Researcher: The target is YxiS from Bacillales, and the binder is a nanobody.

Target sequence: MEEHNDKEKQIIESFKQDENMMALVFAQWCINHDLSPEELYTEAYGDASNPVLHEAIALTVPKEEAGEIDTQTLLGVLAMFGNDALAEVVTKHQPKRKDR

Starting design: EVQLVESGGGVVQPGGSLRLSCAASGFTFSIYSMYWYRQAAGIERELIAAIDSGGETYYVDSVKGRFTISRDNSENTMYLQMNSLRAEDTGLYYCARLEVGRSSRRVGLIVDLSWGQGTLVTVSS

Co-folded model of the target and the binder:
Amino acid sequence: MEEHNDKEKQIIESFKQDENMMALVFAQWCINHDLSPEELYTEAYGDASNPVLHEAIALTVPKEEAGEIDTQTLLGVLAMFGNDALAEVVTKHQPKRKDR
Amino acid sequence: EVQLVESGGGVVQPGGSLRLSCAASGFTFSIYSMYWYRQAAGIERELIAAIDSGGETYYVDSVKGRFTISRDNSENTMYLQMNSLRAEDTGLYYCARLEVGRSSRRVGLIVDLSWGQGTLVTVSS
């Protein structure tokens, strides 16, 4: 078992960059809400072949292990990087709390 | 080790101004996007403004034109200038950063929020 993984450290530091962080935040938010990142991305942009998205999806954890990602934070992140179409899709698909 | 400390809150009349500060330590501030949240009594915390590492900004509609987010990377500090304050701006204001850490149970990354204790803004007529 590796206890010192330089590749994991490089992945973590890469995800501290804004674009990679945005993709991981979005993908993990989807997982946390039982949504498909690829389906929502396709709804926003017509295509989900972005390799940054696929790398982010591969690094998500089950929602039971995930940290807090509130929807407003995701919307702010998406808007800052010019992803208004994706932000609109997120708004349409966010889970309702105490509805029917 | 990450620490975010908000300050600058206070009591102000409607139409007044306040400037909030967020002092950051324990991370390389200049490469992270930073966020301001607020929480009024009895409701959920809401994002109100964000600023990326390059200085691009985002605001929710309710504060656009009245609030200005900024950062000083040499001082590891983010600011929120609040003008034309209204009663509905009353609340506890937090700064925040998204963290990335590794999962201890599998290969994967955990994204989580770090935030401070908050600073209280009261707009009273």
């Amino acid at each position: 078992m590796e206890e010192h993984n330089d590749k994991e450290k490089q992945i973590i530091e890469s995800f501290k960059q804004d674009e990679n962080m945005m993709a991981l935040v979005f993908a993990q938010w989807c997982i946390n809400h039982d949504l498909s990142p690829e389906e929502l991305y396709t709804e926003a942009y017509g295509d989900a072949s972005n390799p940054v998205l696929h790398e982010a999806i591969a690094l998500t954890v089950p929602k039971e292990e995930a940290g807090e990602i509130d929807t407003q934070t995701l919307l702010g992140v998406l808007a800052m990087f010019g992803n208004d179409a994706l932000a609109e899709v997120v708004t349409k698909h966010q889970p309702k709390r105490k509805d029917r | 080790e990450v620490q975010l400390v908000e300050s600058g809150g206070g009591v102000v009349q409607p139409g007044g101004s306040l400037r909030l500060s967020c002092a950051a330590s324990g991370f390389t501030f200049s490469i992270y996007s930073m966020y301001w949240y607020r929480q009024a009594a009895g409701i959920e915390r809401e994002l109100i403004a964000a600023i990326d590492s390059g200085g691009e900004t985002y605001y929710v509609d309710s504060v656009k034109g009245r609030f200005t987010i900024s950062r000083d990377n040499s001082e590891n500090t983010m600011y929120l200038q609040m003008n034309s304050l209204r009663a509905e701006d009353t609340g506890l204001y937090y700064c925040a950063r998204l963290e990335v850490g590794r999962s201890s149970r599998r290969v994967g990354l955990i994204v989580d929020l770090s935030w401070g204790q908050g600073t209280l803004v009261t707009v009273s007529s």

How does the nanobody sit on it?

Modeller: Every structure and binding effect here is computed, with nothing measured in an assay. Numbering runs sequentially along each chain, not by an antibody scheme.

The binder covers a largely helical surface. Its CDR1 loop meets target K16 and D18, and CDR2 lies against D18 and the helix carrying target M80. CDR3 covers target M21, L24 and L59, and its arginines form salt bridges with target E8 and E65. Framework Y37 hydrogen-bonds to target T73.

Researcher: How does A50Y in CDR2 alter the way the binder recognises the target?

Modeller: Predicted recognition worsens sharply. Binder A50 rests its methyl group against target M80, whereas the tyrosine mutant cannot be placed reliably on the target. The likely reason is that a spot suited to alanine has no room for an aromatic ring. The starting sequence remains the working design.

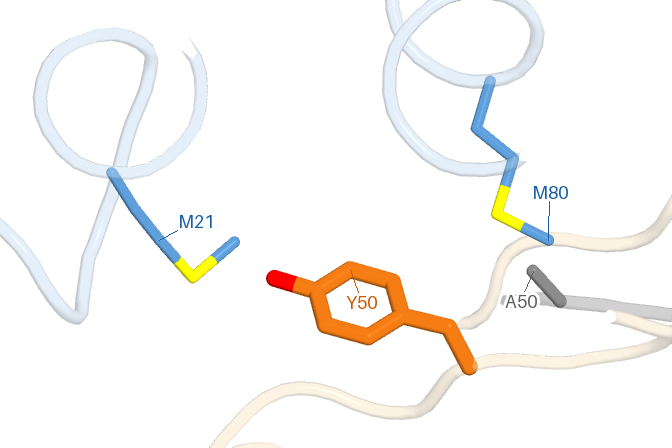
Binder swap A50Y, with the old side chain in gray, the new one in orange, and target M21 and M80 in blue. Here and below, any dashes link polar atoms that lie close in one sampled model; a bond that most other predictions lack is treated as absent in the text.

Researcher: Would the Y32N mutant, in CDR1, bind less well than the working design?

Modeller: No, it is predicted to bind about as well. Binder Y32 lies against target K16, while the shorter asparagine only grazes target D18. Elsewhere, binder V111 picks up target V25. Either the ring contributes little or the new packing offsets its loss. The swap is not carried forward.

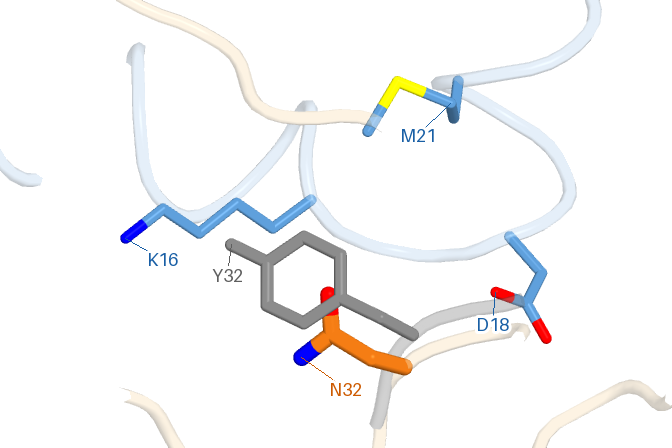
Binder swap Y32N beside target K16, D18 and M21.

Researcher: Relative to the working design, is Y58E a tighter or a looser binder?

Modeller: Much looser, by prediction. In CDR2, Y58 covers target G76 and A79, small residues that leave a flat patch of helix for a ring to lie on. The mutant has no dependable binding arrangement. Glutamate probably fails because it replaces that broad face with a charge next to nonpolar surface. Y58 stays.

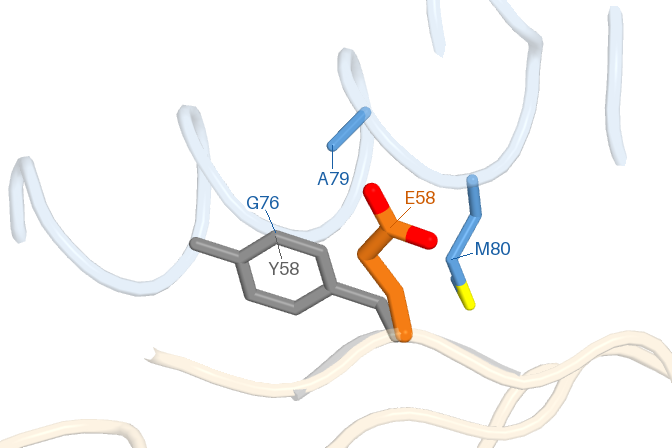
The Y58E mutant laid onto the earlier design's pose, with target G76, A79 and M80.

Researcher: Quick check on V111F in CDR3: gain, loss, or wash?

Modeller: A large predicted loss. Binder V111 makes a hydrophobic contact with target L24, and with phenylalanine there the complex no longer takes a clear shape. Both side chains are nonpolar, so bulk or shape is the more plausible problem. The working design keeps valine.

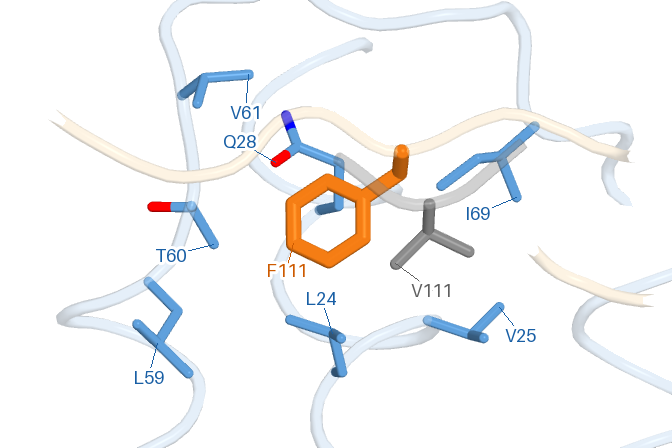
Binder swap V111F among target L24, V25, Q28, L59, T60, V61 and I69.

Researcher: In short, what is the expected effect of L98F on binding?

Modeller: It is expected to enhance binding greatly. In CDR3, L98 touches target M21 and T73. Phenylalanine keeps both and also reaches target V25. Binder V111 gains contact with target Q28, while framework L47 loses target Q72. The larger ring seems to fill a mostly hydrophobic space that leucine only partly occupies. L98F joins the working design.

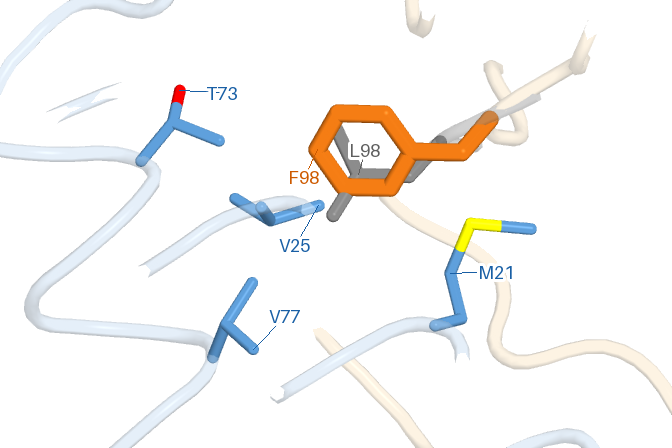
Binder swap L98F with target M21, V25, T73 and V77.

Researcher: How would D52N in CDR2 change the interaction with the target?

Modeller: It is predicted to strengthen it. Binder D52 sits against target M80 and F81, but its negative charge is close to that of target D18. Asparagine is nearly the same size and neutral. It preserves the packing and donates a hydrogen bond to the backbone of target M80. Relief of repulsion is a likely cause, perhaps helped by that bond. D52N is carried forward alongside L98F.

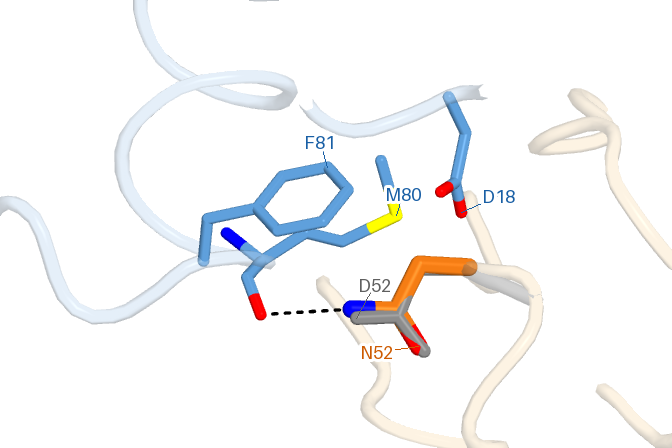
Binder swap D52N, with the old binder laid onto the new pose, near target D18, M80 and F81.

Researcher: What does I31Y in CDR1 do to recognition?

Modeller: Modelled recognition is essentially unchanged. Binder I31 leans on target Q17, and its backbone hydrogen-bonds to the backbone of target D18. Tyrosine does the same, so the site appears to accept a bigger side chain without profiting from it. Isoleucine stays.

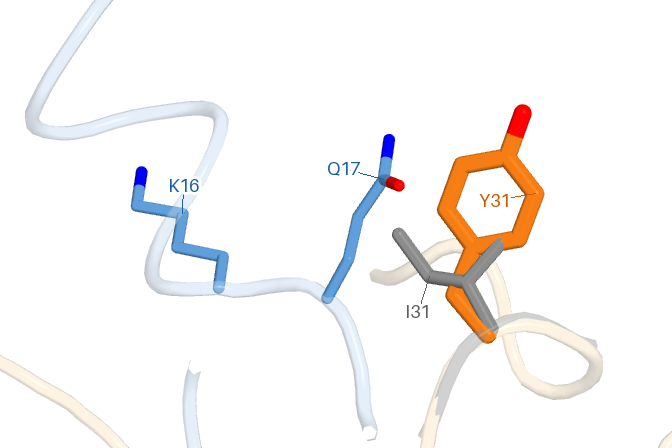
Binder swap I31Y next to target K16 and Q17.

Researcher: Would F98L, putting leucine back, bind less well than the working design?

Modeller: Yes, the prediction is weaker binding. Binder F98 spans target M21, V25 and T73, while leucine now holds only M21. Binder V100 and V111 gain contacts with target L24 and I69 respectively, but binder S103 loses its hydrogen bond to target E65. This supports the idea that the ring's reach matters with N52 present too. F98 is retained.

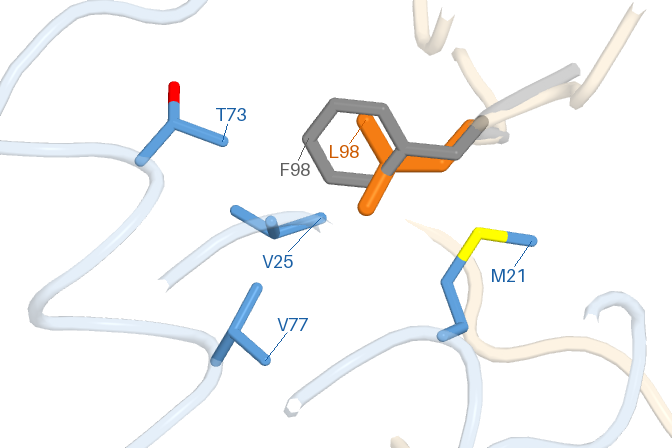
Binder swap F98L with target M21, V25, T73 and V77.

Researcher: Is the S33A mutant, in CDR1, tighter or looser than the working design?

Modeller: Tighter, as computed. Binder S33 hydrogen-bonds to target D18, whereas alanine simply rests against it. The bond from binder N52 to the backbone of target M80 also disappears, so the contacts alone do not explain the gain. One possibility is that the serine hydroxyl costs more to remove from water than its bond repays. S33A enters the working design.

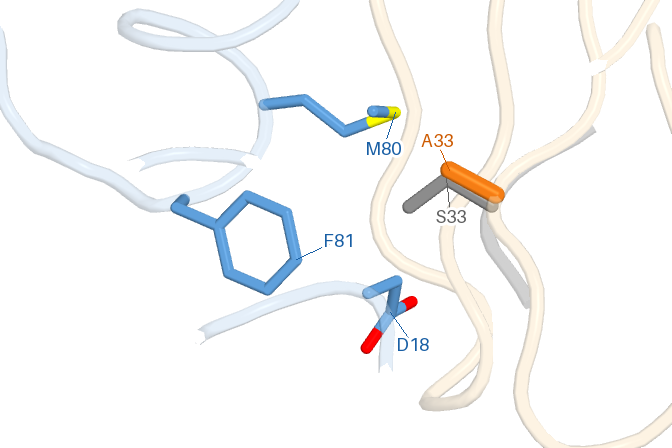
Binder swap S33A near target D18, M80 and F81.

Researcher: And D112P in CDR3: gain, loss, or wash?

Modeller: A heavy loss in predicted binding. Binder D112 only brushes target E68, yet the proline mutant has no trustworthy placement. So faint a contact is unlikely to account for that. Proline restricts the backbone and removes its amide hydrogen, which may distort the stretch of loop carrying binder L109 and V111. D112 stays.

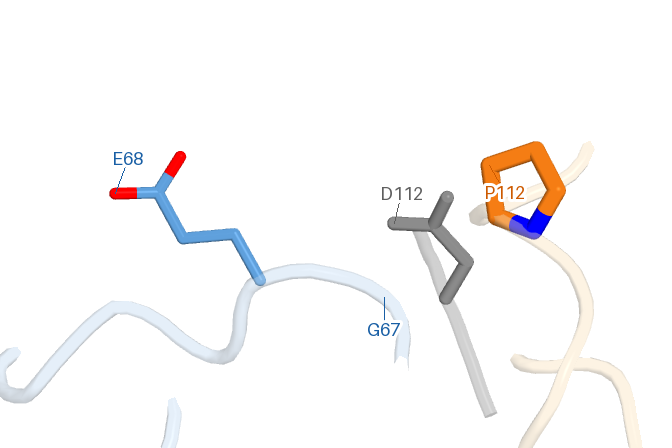
Binder swap D112P beside target G67 and E68.

Researcher: Briefly, what effect should I expect from I31D?

Modeller: It is expected to diminish binding. In the working design, I31 contacts target K16 and Q17 and keeps its backbone bond to target D18. Aspartate loses that bond and barely reaches Q17 and D18. A negative charge might look attractive near the target's lysine, but no salt bridge appears. The short, charged side chain probably offers too little packing surface, and it is not adopted.

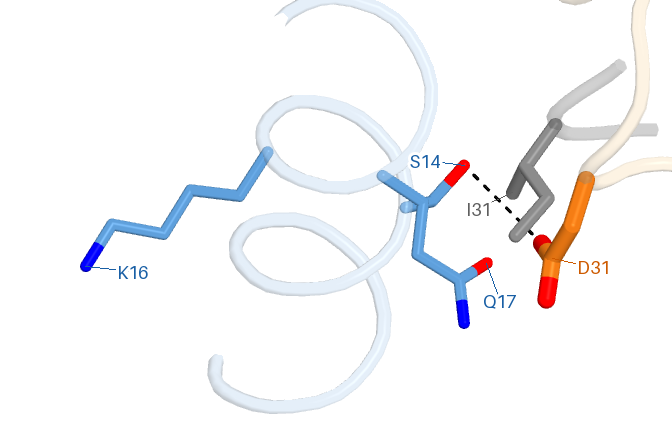
Binder swap I31D with target S14, K16 and Q17.

Researcher: How would F98I change the interaction?

Modeller: It would weaken it greatly, according to the prediction. Isoleucine keeps target M21 and V25 but gives up T73. Binder I31 also loses its backbone bond to target D18, binder V111 trades target Q28 for I69, and binder V100 gains target L24. Isoleucine lacks the ring's reach and branches close to the backbone, which may shift how the whole binder sits. Hydrophobicity alone seems insufficient, and F98 stays.

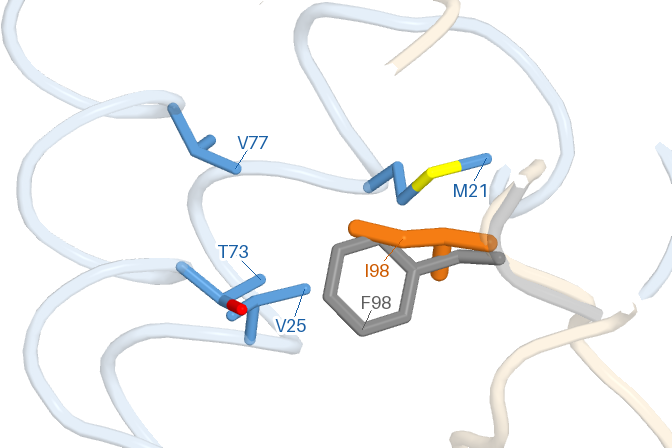
Binder swap F98I with target M21, V25, T73 and V77.

Researcher: How does G108D in CDR3 affect recognition of the target?

Modeller: Computed recognition becomes far worse. Binder G108 skims target L59, T60 and V61, and no convincing complex emerges with aspartate. The loop may pass too close to the target to fit a charged side chain, or it may need a backbone turn that glycine makes easily. Glycine is kept.

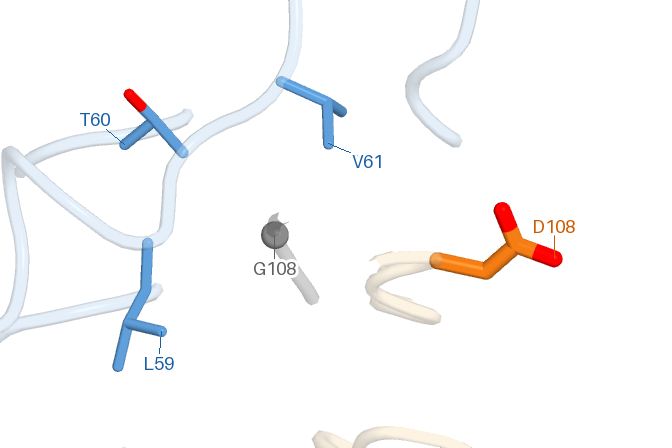
The G108D mutant laid onto the earlier design's pose, with target L59, T60 and V61.

Researcher: Would I31S bind less well than the working design?

Modeller: Yes, it is modelled to bind less well. Binder I31's packing against target K16 and Q17 and its backbone bond to D18 give way to glancing contacts with K16 and D18. Binder A33 gains a backbone hydrogen bond to target D18, apparently without making up the difference. Serine and aspartate both fall short where tyrosine holds level, which suggests that a sizeable side chain helps seat this backbone. I31 remains.

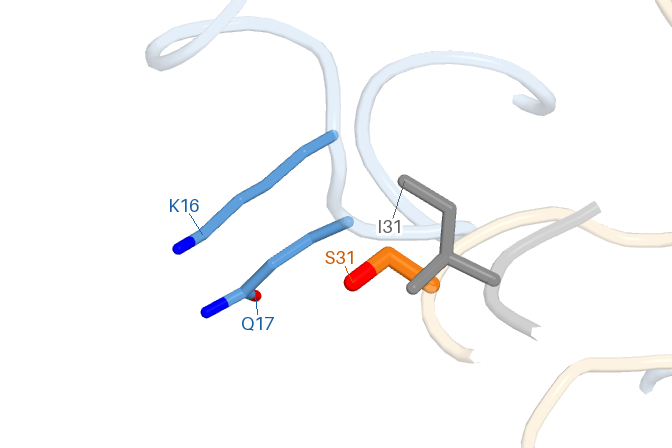
Binder swap I31S next to target K16 and Q17.

Researcher: Does L109Y in CDR3 make a tighter or a looser binder?

Modeller: A looser one, in the prediction. Binder L109 nestles among target I12, L24 and L59, and pairs with L59 through a backbone hydrogen bond. Tyrosine keeps that bond and the contacts with I12 and L59, but loses L24. Binder R102 also comes away from target I12. This aliphatic patch probably suits leucine better than a long ring with a polar tip, so L109 stays.

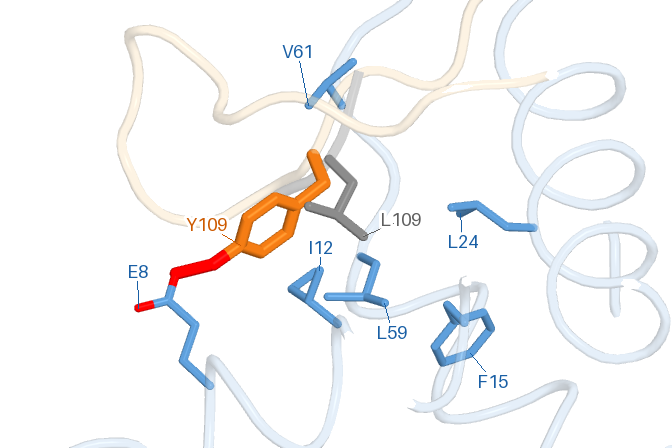
Binder swap L109Y among target E8, I12, F15, L24, L59 and V61.

Researcher: Quick check on Y58W: gain, loss, or wash?

Modeller: A predicted wash. Binder Y58 now lies over target G76, A79 and M80, and tryptophan covers the same residues. Taken with the glutamate mutant, this suggests that a broad aromatic face matters more than the particular ring. The working design keeps tyrosine.

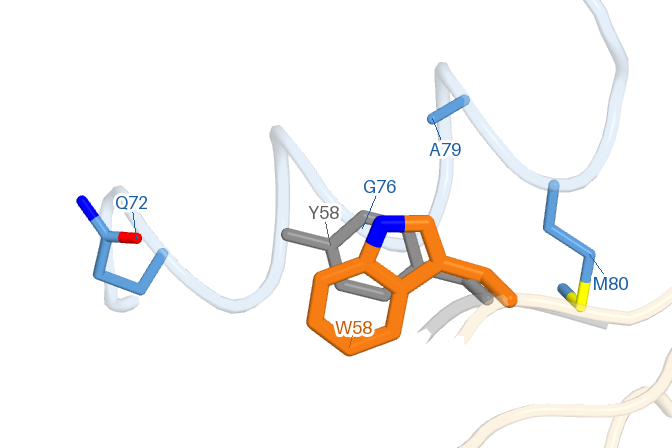
Binder swap Y58W with target Q72, G76, A79 and M80.

Researcher: Which design ranks best overall?

Modeller: The one combining S33A, D52N and L98F. It is predicted to bind far better than the start, and its interface is modelled with confidence.

Final design: EVQLVESGGGVVQPGGSLRLSCAASGFTFSIYAMYWYRQAAGIERELIAAINSGGETYYVDSVKGRFTISRDNSENTMYLQMNSLRAEDTGLYYCARFEVGRSSRRVGLIVDLSWGQGTLVTVSS

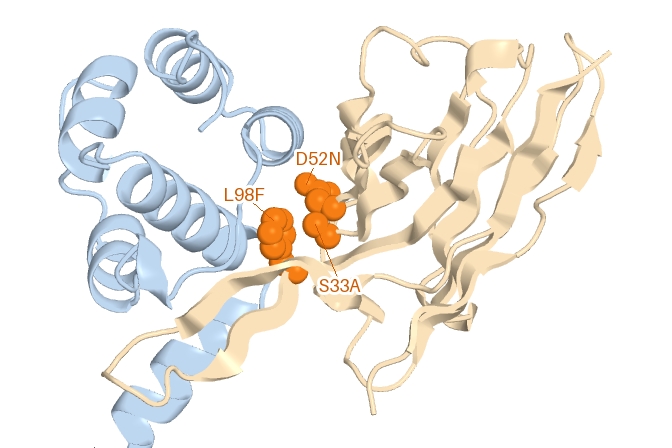
The whole final complex, with the target in pale blue, the binder in pale orange, and the side chains changed by S33A, D52N and L98F as orange spheres.

Researcher: What does this target want from a binder?

Modeller: The predictions favor nonpolar side chains matched closely to each space. In CDR3, that means phenylalanine at 98 across target M21, V25 and T73, leucine at 109 among target I12, L24 and L59, and a compact valine at 111. In CDR2, they favor a small residue at 50 against target M80, and tyrosine or tryptophan at 58 over target G76 and A79.

Around target D18, they prefer neutral asparagine to aspartate at binder 52, alanine to serine at 33, and a substantial side chain such as isoleucine or tyrosine at 31. The best design also has hydrogen bonds from binder S53 to target D18 and from binder Y37 to target T73, plus salt bridges from its CDR3 arginines to target E8 and E65, though no mutant tests these directly.

The predictions argue against large rings at binder 50 and 111, tyrosine at 109, smaller aliphatic residues at 98, short polar residues at 31, and negative charge at 52 or 58. They also favor keeping glycine at 108 and avoiding proline at 112, where residues that hardly touch the target may still set the shape of the loop.